Researcher: What is the target, and where does the binder sit?

Modeller: The target is a cupin from Actinomycetes, possibly one domain of a larger protein. The site spans strands, neighbouring loops and a short helical stretch. Everything said here about structures and binding is computed, not measured.

Researcher: The target sequence is: MTAAPIDLFSSFIHLDRSGQVSAGQPVFDSERDGWQVMTFHVETDADVHGDHWEIHTEADELVSCLTGGIRLHFRPEQPGEQTEGEAEGEAGGRTEEQVEEQVEEEIKLAAGTAVIVPRGRWHRITLDGPSDIMSVTLPRGSRLKKRTEV

The starting nanobody is: DVQLVESGGGLVQPGGSLRLSCAASGFNDSRHAMGWFRQAPGKEREFIGAILGYGHNVYYAVSEKGRFTISRDNSKNTLYLQMNSLRPEDTAVYYCAAGDSWPFTLFVFKNAYWGQGTLVTVSS

Predicted complex (target, then binder):
Amino acid sequence: MTAAPIDLFSSFIHLDRSGQVSAGQPVFDSERDGWQVMTFHVETDADVHGDHWEIHTEADELVSCLTGGIRLHFRPEQPGEQTEGEAEGEAGGRTEEQVEEQVEEEIKLAAGTAVIVPRGRWHRITLDGPSDIMSVTLPRGSRLKKRTEV
Amino acid sequence: DVQLVESGGGLVQPGGSLRLSCAASGFNDSRHAMGWFRQAPGKEREFIGAILGYGHNVYYAVSEKGRFTISRDNSKNTLYLQMNSLRPEDTAVYYCAAGDSWPFTLFVFKNAYWGQGTLVTVSS
Repeated sequence: MTAAPIDLFSSFIHLDRSGQVSAGQPVFDSERDGWQVMTFHVETDADVHGDHWEIHTEADELVSCLTGGIRLHFRPEQPGEQTEGEAEGEAGGRTEEQVEEQVEEEIKLAAGTAVIVPRGRWHRITLDGPSDIMSVTLPRGSRLKKRTEV
Repeated sequence: DVQLVESGGGLVQPGGSLRLSCAASGFNDSRHAMGWFRQAPGKEREFIGAILGYGHNVYYAVSEKGRFTISRDNSKNTLYLQMNSLRPEDTAVYYCAAGDSWPFTLFVFKNAYWGQGTLVTVSS
């Protein structure tokens, strides 16, 4: 039996706790809780949920830019934001005036660079143009939240 | 409510082609992952492939090796499965599914919405 090339844009790569590496299909009803290496071709901010925040709660994530260019944005941390899920009591405006826009920390990734996304940090991606992204992610516990604009 | 309706099944000779459609309605969010599964008599439901709500990738189960092509027409909310070079082993009920959790692919079909299925019979 001969090893065969894997098309990264049509397969997930699974890394389990035993050190086994496999290329596989979406695991439906699997007991496996290992890491995934996922590769995406993206063309617009909608392709990366640019209008949503993401969070990974059980592990750090590696996000790599293979081609093109992307930007990673971190939501400013808020006191007491250590729970899984959105902050309770985020009331928004106490008044009807415009809510001051929070300043997002931004990291630009050129082709051939990557960033480690700390667990528990809400983040999002935007594109400088068509790009290929590879992430190494532990998907369990991850959440998505629509970004509210001011 | 969310509804998925498959169509295009039928009787086809070995070596033939068939295009299945899955019309989707009732979604509040158009960025759901959608996929195809099949179930032959006496067997477990088998994953064929999916279009994810993230990126432009189409993700296929192993072994169909270019015989099957999945596409989606977002303007019609319709998922397609083009099947070529059909074999008697492809005889099954084909199901469309849509994930209820955007965007993480391993679990997008854990609590999926399912269509009623469309029967494909490959026989001479």

Numbering runs sequentially along each chain, not by an antibody scheme. What happens with Gly55Arg and His56Ser in the nanobody's CDR2 loop?

Modeller: This mutant is predicted to diminish binding. Gly55 and His56 hydrogen-bond to target Asp47, and His56 also pairs with the backbone of target His41 and rests against Glu43. The mutant has no reliable placement. Arginine may strain a turn suited to glycine, while serine offers less packing surface. The start remains the best design so far.

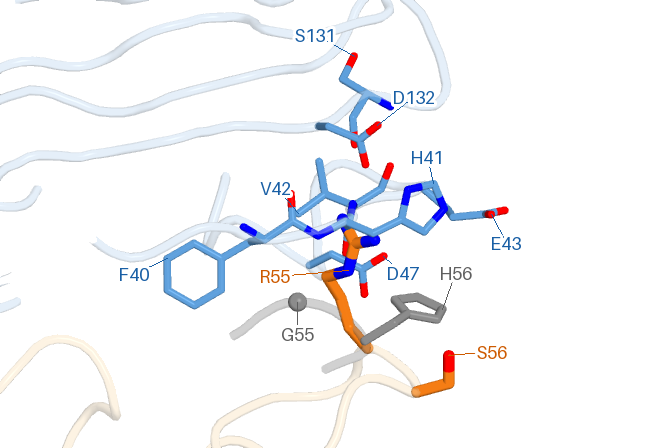
Gly55Arg and His56Ser are overlaid on the earlier pose, with old side chains gray, new ones orange, and target residues including His41, Glu43 and Asp47 blue. These views use one predicted model apiece and draw its polar contacts as dashes; the text goes by what most predictions agree on, which may be fewer bonds.

Researcher: What about Asn57Tyr in CDR2 with Leu106Phe in CDR3?

Modeller: Predicted binding diminishes sharply. Asn57 hydrogen-bonds to the target backbone at Phe9 and His41, while Leu106 lies against target Pro26 and Val27. No clear pose emerges, perhaps because tyrosine cannot reproduce the amide's bonds or the rings crowd the site.

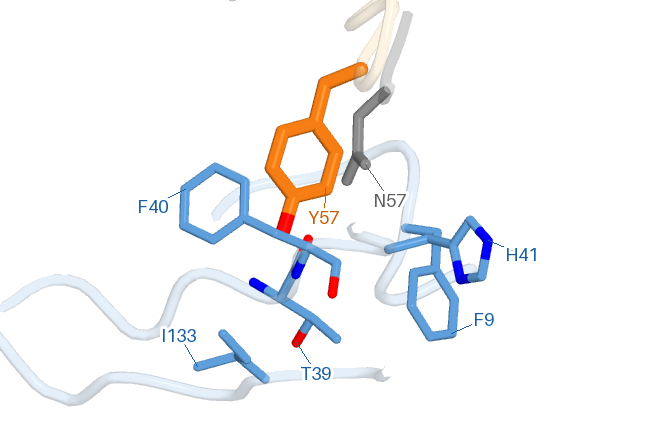
Asn57Tyr is overlaid on the earlier pose near target Phe9, Phe40 and His41.

Researcher: And Phe104Leu with Leu106Arg, both in CDR3?

Modeller: These swaps are predicted to diminish binding greatly. Phe104 normally meets target His56, and Leu106 covers a nonpolar patch. Shrinking one and charging the other could spoil that packing, though the resulting arrangement is uncertain.

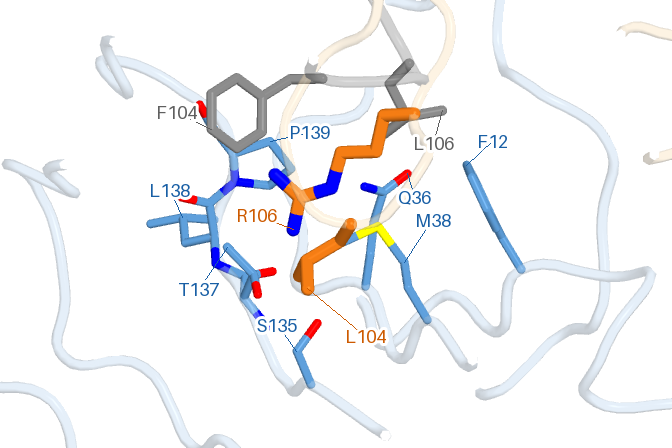
Phe104Leu and Leu106Arg are superimposed on the earlier pose beside target Met38, Thr137 and Pro139.

Researcher: How do His56Arg and Leu106Thr fare?

Modeller: Modelled binding diminishes steeply, and the nanobody has no dependable position. Arginine may fit poorly where histidine meets target Glu43 and Asp47, despite its complementary charge. Threonine offers target Pro26 and Val27 less hydrophobic surface than leucine.

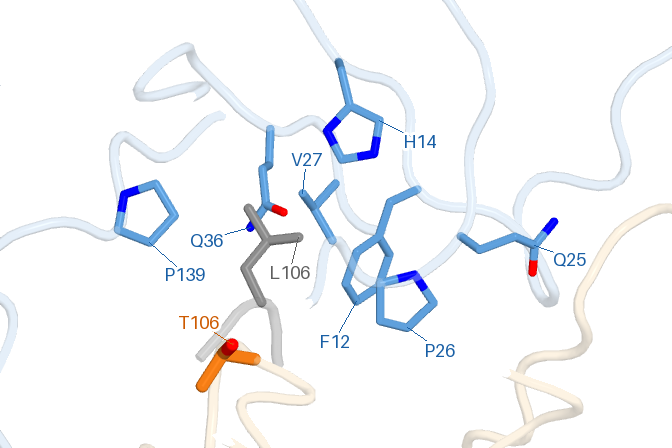
Leu106Thr is laid onto the earlier pose near target Pro26 and Val27.

Researcher: Suppose Asn57Tyr comes with Tyr59Phe, also in CDR2?

Modeller: That pair is expected to diminish binding severely. Tyr59 lies across target Ser10, Ser11, Phe12 and Pro26. Phenylalanine keeps its ring, but the hydroxyl goes, along with the amide of Asn57. The pose is unresolved, and either swap could be responsible.

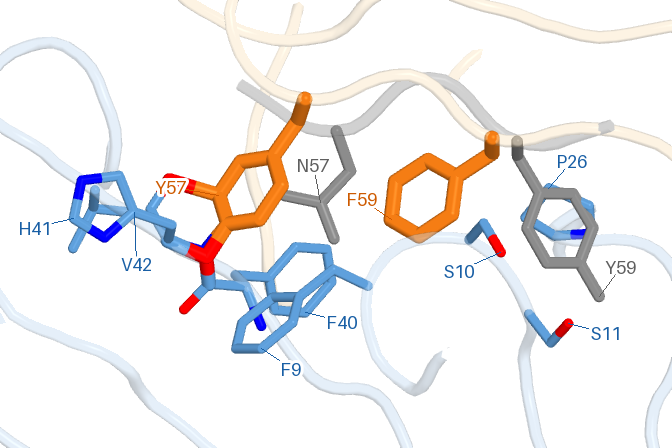
Asn57Tyr and Tyr59Phe appear with target Ser10, Phe40 and His41.

Researcher: What do Leu52Lys and Tyr59Asp do in that loop?

Modeller: They greatly diminish predicted binding. Both original side chains press against target Phe12, and the mutant finds no convincing fit. Burying charges beside an aromatic ring probably costs too much.

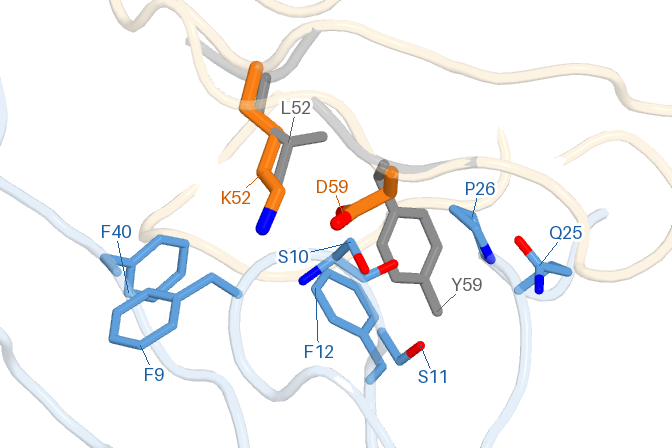
Leu52Lys and Tyr59Asp are overlaid on the earlier pose around target Ser10, Phe12 and Pro26.

Researcher: How about Val58Thr in CDR2 with Phe107Leu in CDR3?

Modeller: This mutant is predicted to boost binding greatly and becomes the best design so far. Position 58 only grazes target Phe9 and Ser10 before and after, and neither residue at 107 holds a consistent contact. Elsewhere, Leu106 gains packing against target Pro139, while Pro103 loses its packing against target His49. The local contacts do not explain the gain, though CDR3 may settle differently.

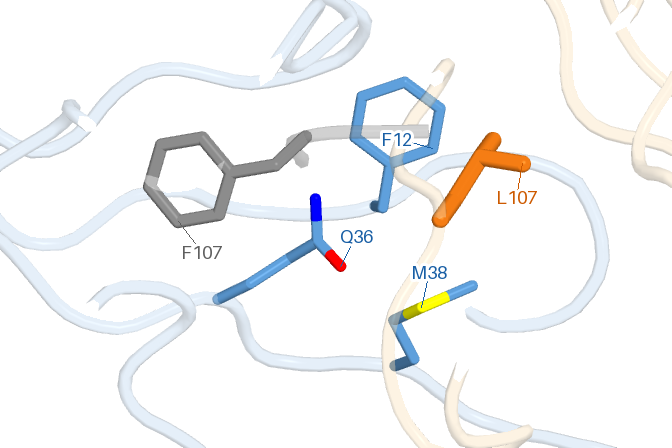
Phe107Leu is shown near target Phe12, Gln36 and Met38, with the old binder laid onto the new pose.

Researcher: From that design, what follows from Trp102Gly and Leu106Ser in CDR3?

Modeller: Binding is predicted to diminish sharply. Trp102 rests on target Ser142 and Leu106 on target Pro139. Both swaps strip away hydrophobic bulk, which may be why no credible pose remains.

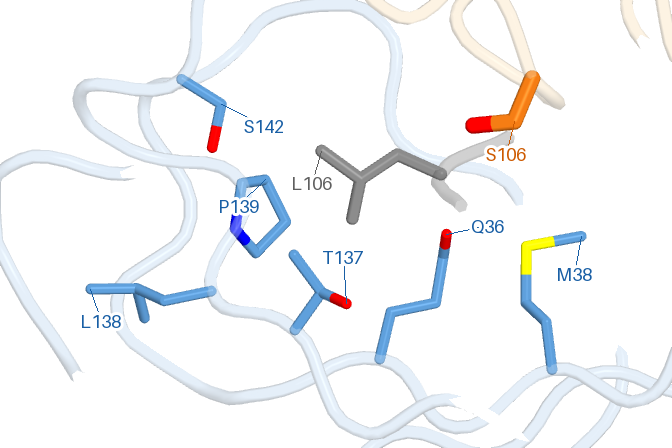
Leu106Ser is superimposed on the earlier pose beside target Thr137, Pro139 and Ser142.

Researcher: And the neighbouring swaps Phe104Gly and Thr105Pro?

Modeller: Together they diminish computed binding severely, leaving the placement uncertain. Phe104 only brushes target Glu54 here and Thr105 has no lasting partner, so lost contacts explain little. Flexible glycine beside rigid proline may reshape the loop.

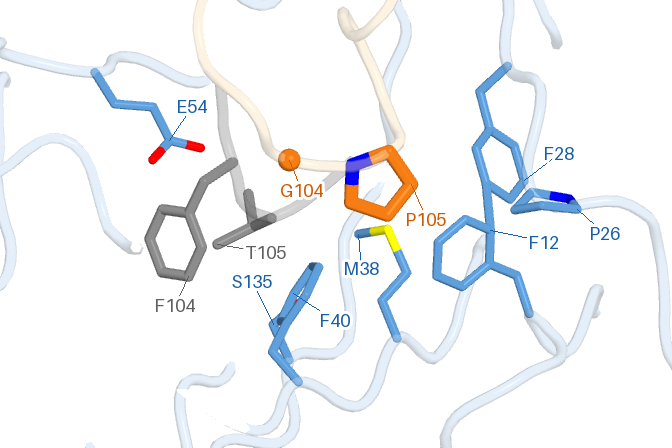
Phe104Gly and Thr105Pro appear among target Phe40, Glu54 and Ser135.

Researcher: What about Pro103Arg with Ala112Phe, again in CDR3?

Modeller: These are predicted to diminish binding greatly. Pro103 scarcely reaches target His49, and Ala112 makes no persistent contact. With no trustworthy pose, lost loop rigidity and added bulk are only possible explanations.

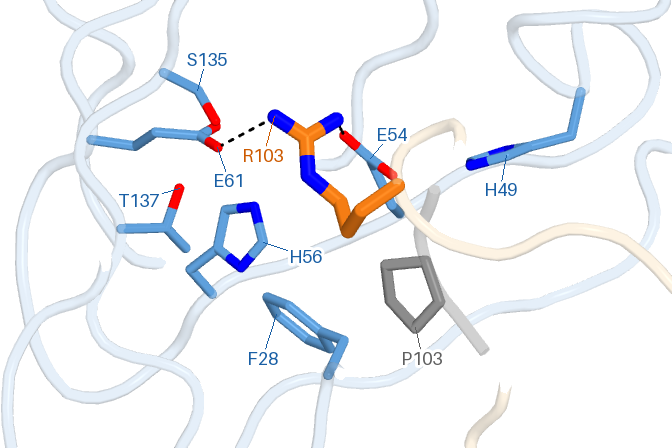
Pro103Arg is drawn with target His49, Glu54 and His56.

Researcher: How does Tyr59Arg with Leu107Lys compare?

Modeller: Expected binding diminishes steeply, without a well-defined complex. The tyrosine ring that covers target Ser10, Ser11 and Phe12 is gone. Leu107 has no regular contact to lose, but the added charges may suit this partly nonpolar surface poorly.

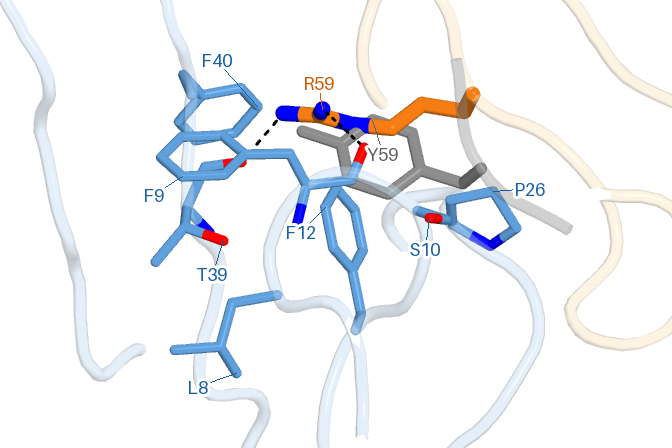
Tyr59Arg is shown beside target Ser10, Phe12 and Thr39.

Researcher: What happens with Tyr54Asn in CDR2 and Phe104Ile in CDR3?

Modeller: The pair is predicted to boost binding, making this the best design so far. Tyr54 only skims target Asp47, whereas Asn54 packs against it and hydrogen-bonds to its backbone. Position 104 goes from a glancing contact to nestling against target Phe40, Val48 and His49, with its backbone bonding to Glu54. Elsewhere, Arg31, Leu52 and Lys110 gain contacts with target His52, Met38 and Phe28, respectively. The loops may seat more closely, but neither swap can take sole credit.

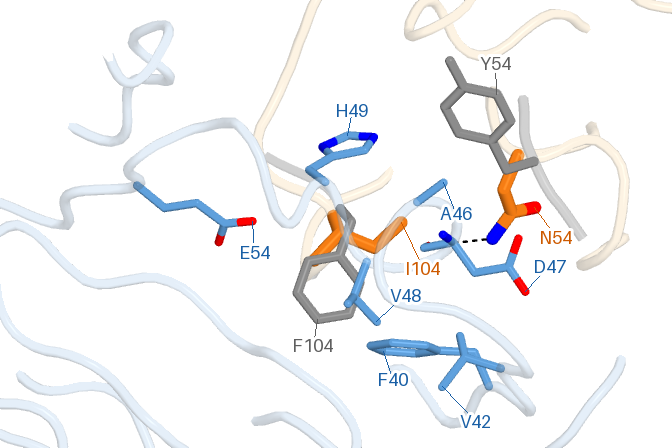
Tyr54Asn and Phe104Ile appear with target Phe40, Asp47, Val48 and Glu54.

Researcher: Building on that, what about Arg31Asn in CDR1 with Tyr59Trp?

Modeller: Predicted binding diminishes greatly. Arg31 forms a salt bridge with target Asp51 and a hydrogen bond with His52, while Asn31 makes only faint contacts. Trp59 still covers target Ser10 through Phe12, but trades Met38 for Phe40 and loses the hydrogen bond to the Thr39 backbone. Binder Leu52 makes the same trade, and the Thr105 backbone gains a bond to target Thr137. The polar losses may outweigh that gain.

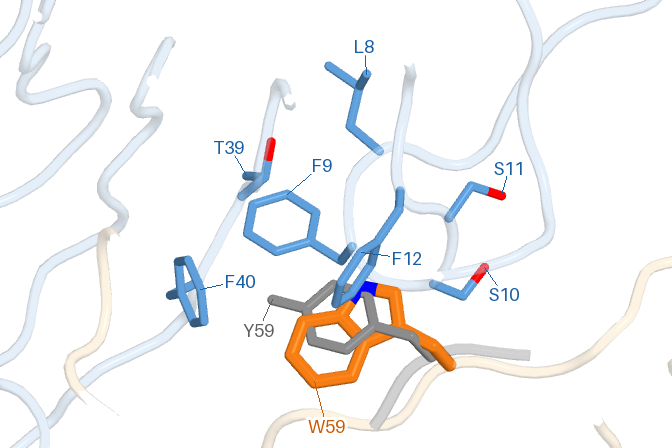
Tyr59Trp is drawn near target Phe12, Thr39 and Phe40.

Researcher: And Asn57Pro with Pro103Gln?

Modeller: This mutant is expected to diminish binding sharply, and its position is unclear. Proline cannot reproduce the bond from Asn57 to the backbone of target His41. Glutamine may loosen CDR3 where Pro103 now fits against target Glu54, His56, Arg143 and Leu144.

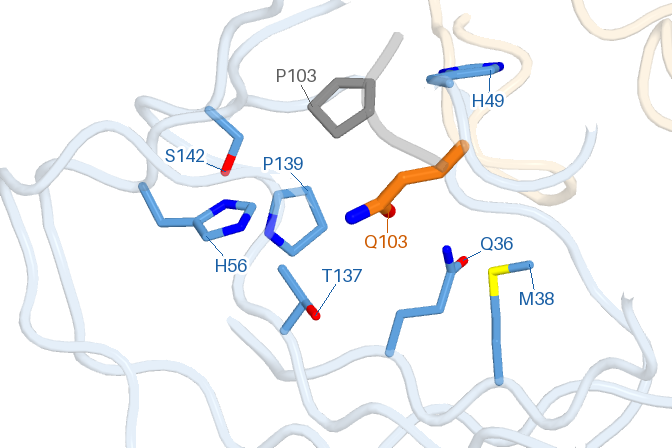
Pro103Gln is overlaid on the earlier pose near target His49, His56 and Ser142.

Researcher: What comes of Tyr59Thr and Thr105Gln?

Modeller: They severely diminish modelled binding, with no settled pose. Threonine is probably too short to replace the packing of Tyr59 and its bond to target Thr39. Thr105 now hydrogen-bonds to target Glu61 and Thr137 beside Ser135, where glutamine may be too long.

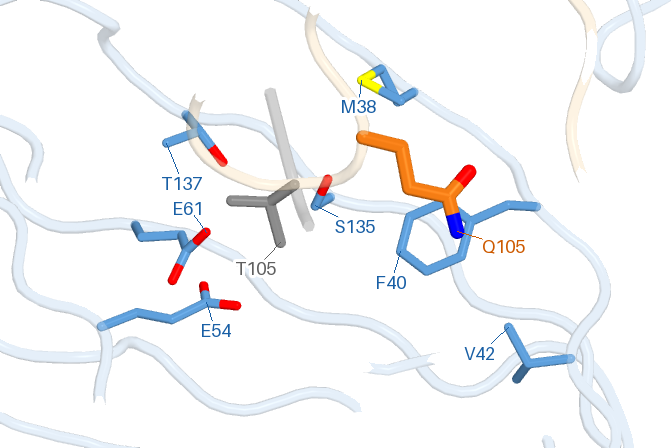
Thr105Gln is laid onto the earlier pose among target Glu61, Ser135 and Thr137.

Researcher: How do Arg31Asp and Ile104Phe fare?

Modeller: They boost predicted binding, and both carry forward into the best design so far. Asp31 gives up the salt bridge to target Asp51 and only brushes His49 and His52. Phe104 keeps the same partners as isoleucine, perhaps filling the space better. Framework Phe47 gains contact with target Phe12, and Leu52 shifts from target Met38 to Phe40. Arg31 thus seems dispensable, which casts suspicion on Tyr59Trp in the earlier pair.

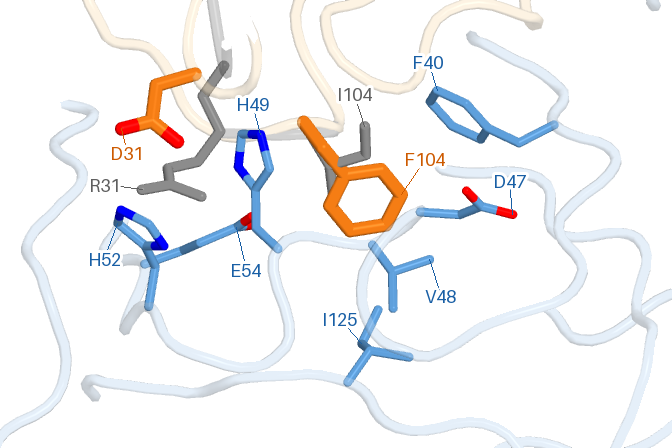
Arg31Asp and Ile104Phe appear with target Phe40, Val48, His49 and His52.

Researcher: From there, what about Thr58Asn with Tyr59Thr?

Modeller: Binding is predicted to diminish greatly, and the nanobody cannot be placed reliably. Thr58 hardly touches target Phe9 and Ser10, whereas Tyr59 packs broadly and bonds to target Thr39. Losing tyrosine seems the likelier cause, although that swap is not isolated.

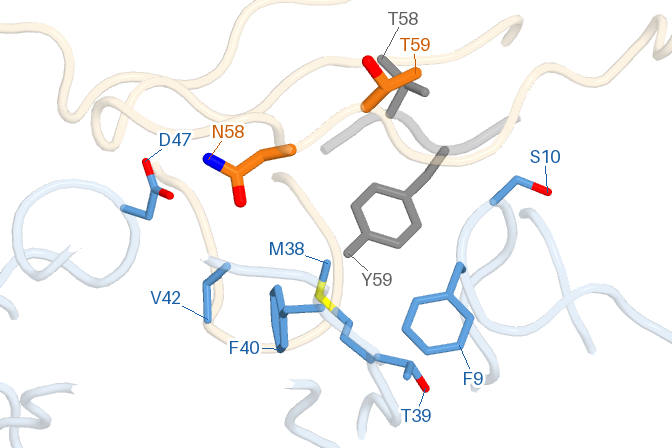
Thr58Asn and Tyr59Thr are superimposed on the earlier pose near target Phe9, Ser10 and Thr39.

Researcher: And Phe104Gly with Thr105Leu?

Modeller: Computed binding diminishes steeply. Glycine gives up the ring's packing against target Phe40, Val48 and His49. Leu105 takes over the first two partners but loses threonine's bonds to target Glu61 and Thr137. Pro103 also loses its packing against target Glu54 and His56, suggesting that the loop slips out of position.

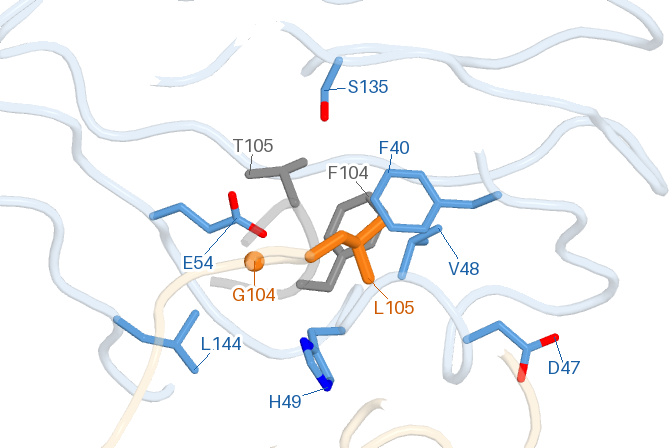
Phe104Gly and Thr105Leu are shown with target Phe40, Val48 and Ser135.

Researcher: Which design is best overall?

Modeller: The one carrying Arg31Asp, Tyr54Asn, Val58Thr and Phe107Leu, with position 104 back at phenylalanine. Together these swaps are predicted to boost binding greatly over the start, and the interface is modelled with confidence.

Its sequence is: DVQLVESGGGLVQPGGSLRLSCAASGFNDSDHAMGWFRQAPGKEREFIGAILGNGHNTYYAVSEKGRFTISRDNSKNTLYLQMNSLRPEDTAVYYCAAGDSWPFTLLVFKNAYWGQGTLVTVSS

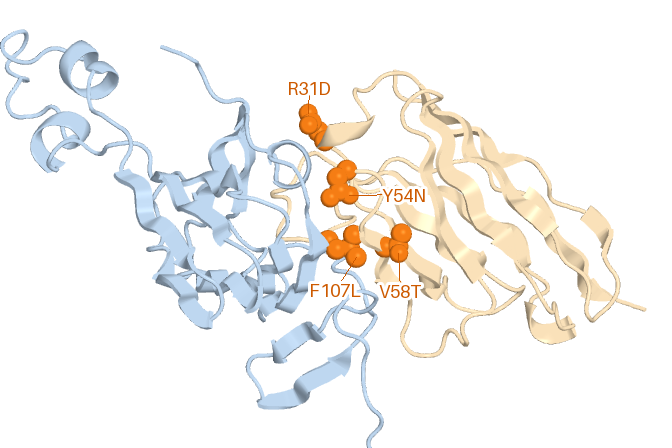
The whole final complex shows the target in pale blue and the binder in pale orange, with side chains that differ from the start as orange spheres.

Researcher: What does this target want from a binder?

Modeller: The predictions favor a largely hydrophobic CDR3 with well-placed polar groups. Pro103 sits against target Glu54 and His56. Position 104 suits a bulky nonpolar side chain against target Phe40 and Val48, and 105 a small hydroxyl-bearing one for target Glu61 and Thr137. Leu106 covers target Pro139, and in the final complex Leu107 reaches target Phe12 and Met38. Phe109 and Lys110 pair with the target backbone at Val27 and Phe28, and the lysine forms salt bridges with target Asp29 and Glu31, though no mutant probes those two binder positions.

In CDR2, they favor compact amides at 54 and 57 for the target backbone at Asp47 and His41, and tyrosine at 59 for both packing and a hydrogen bond. Because the swaps come in pairs, individual preferences remain inferences. With that limit, the predictions favor avoiding charges at binder positions 52, 106 and 107, glycine at 102 or 104, and replacements for Asn57, Tyr59, Pro103, Thr105 or Leu106.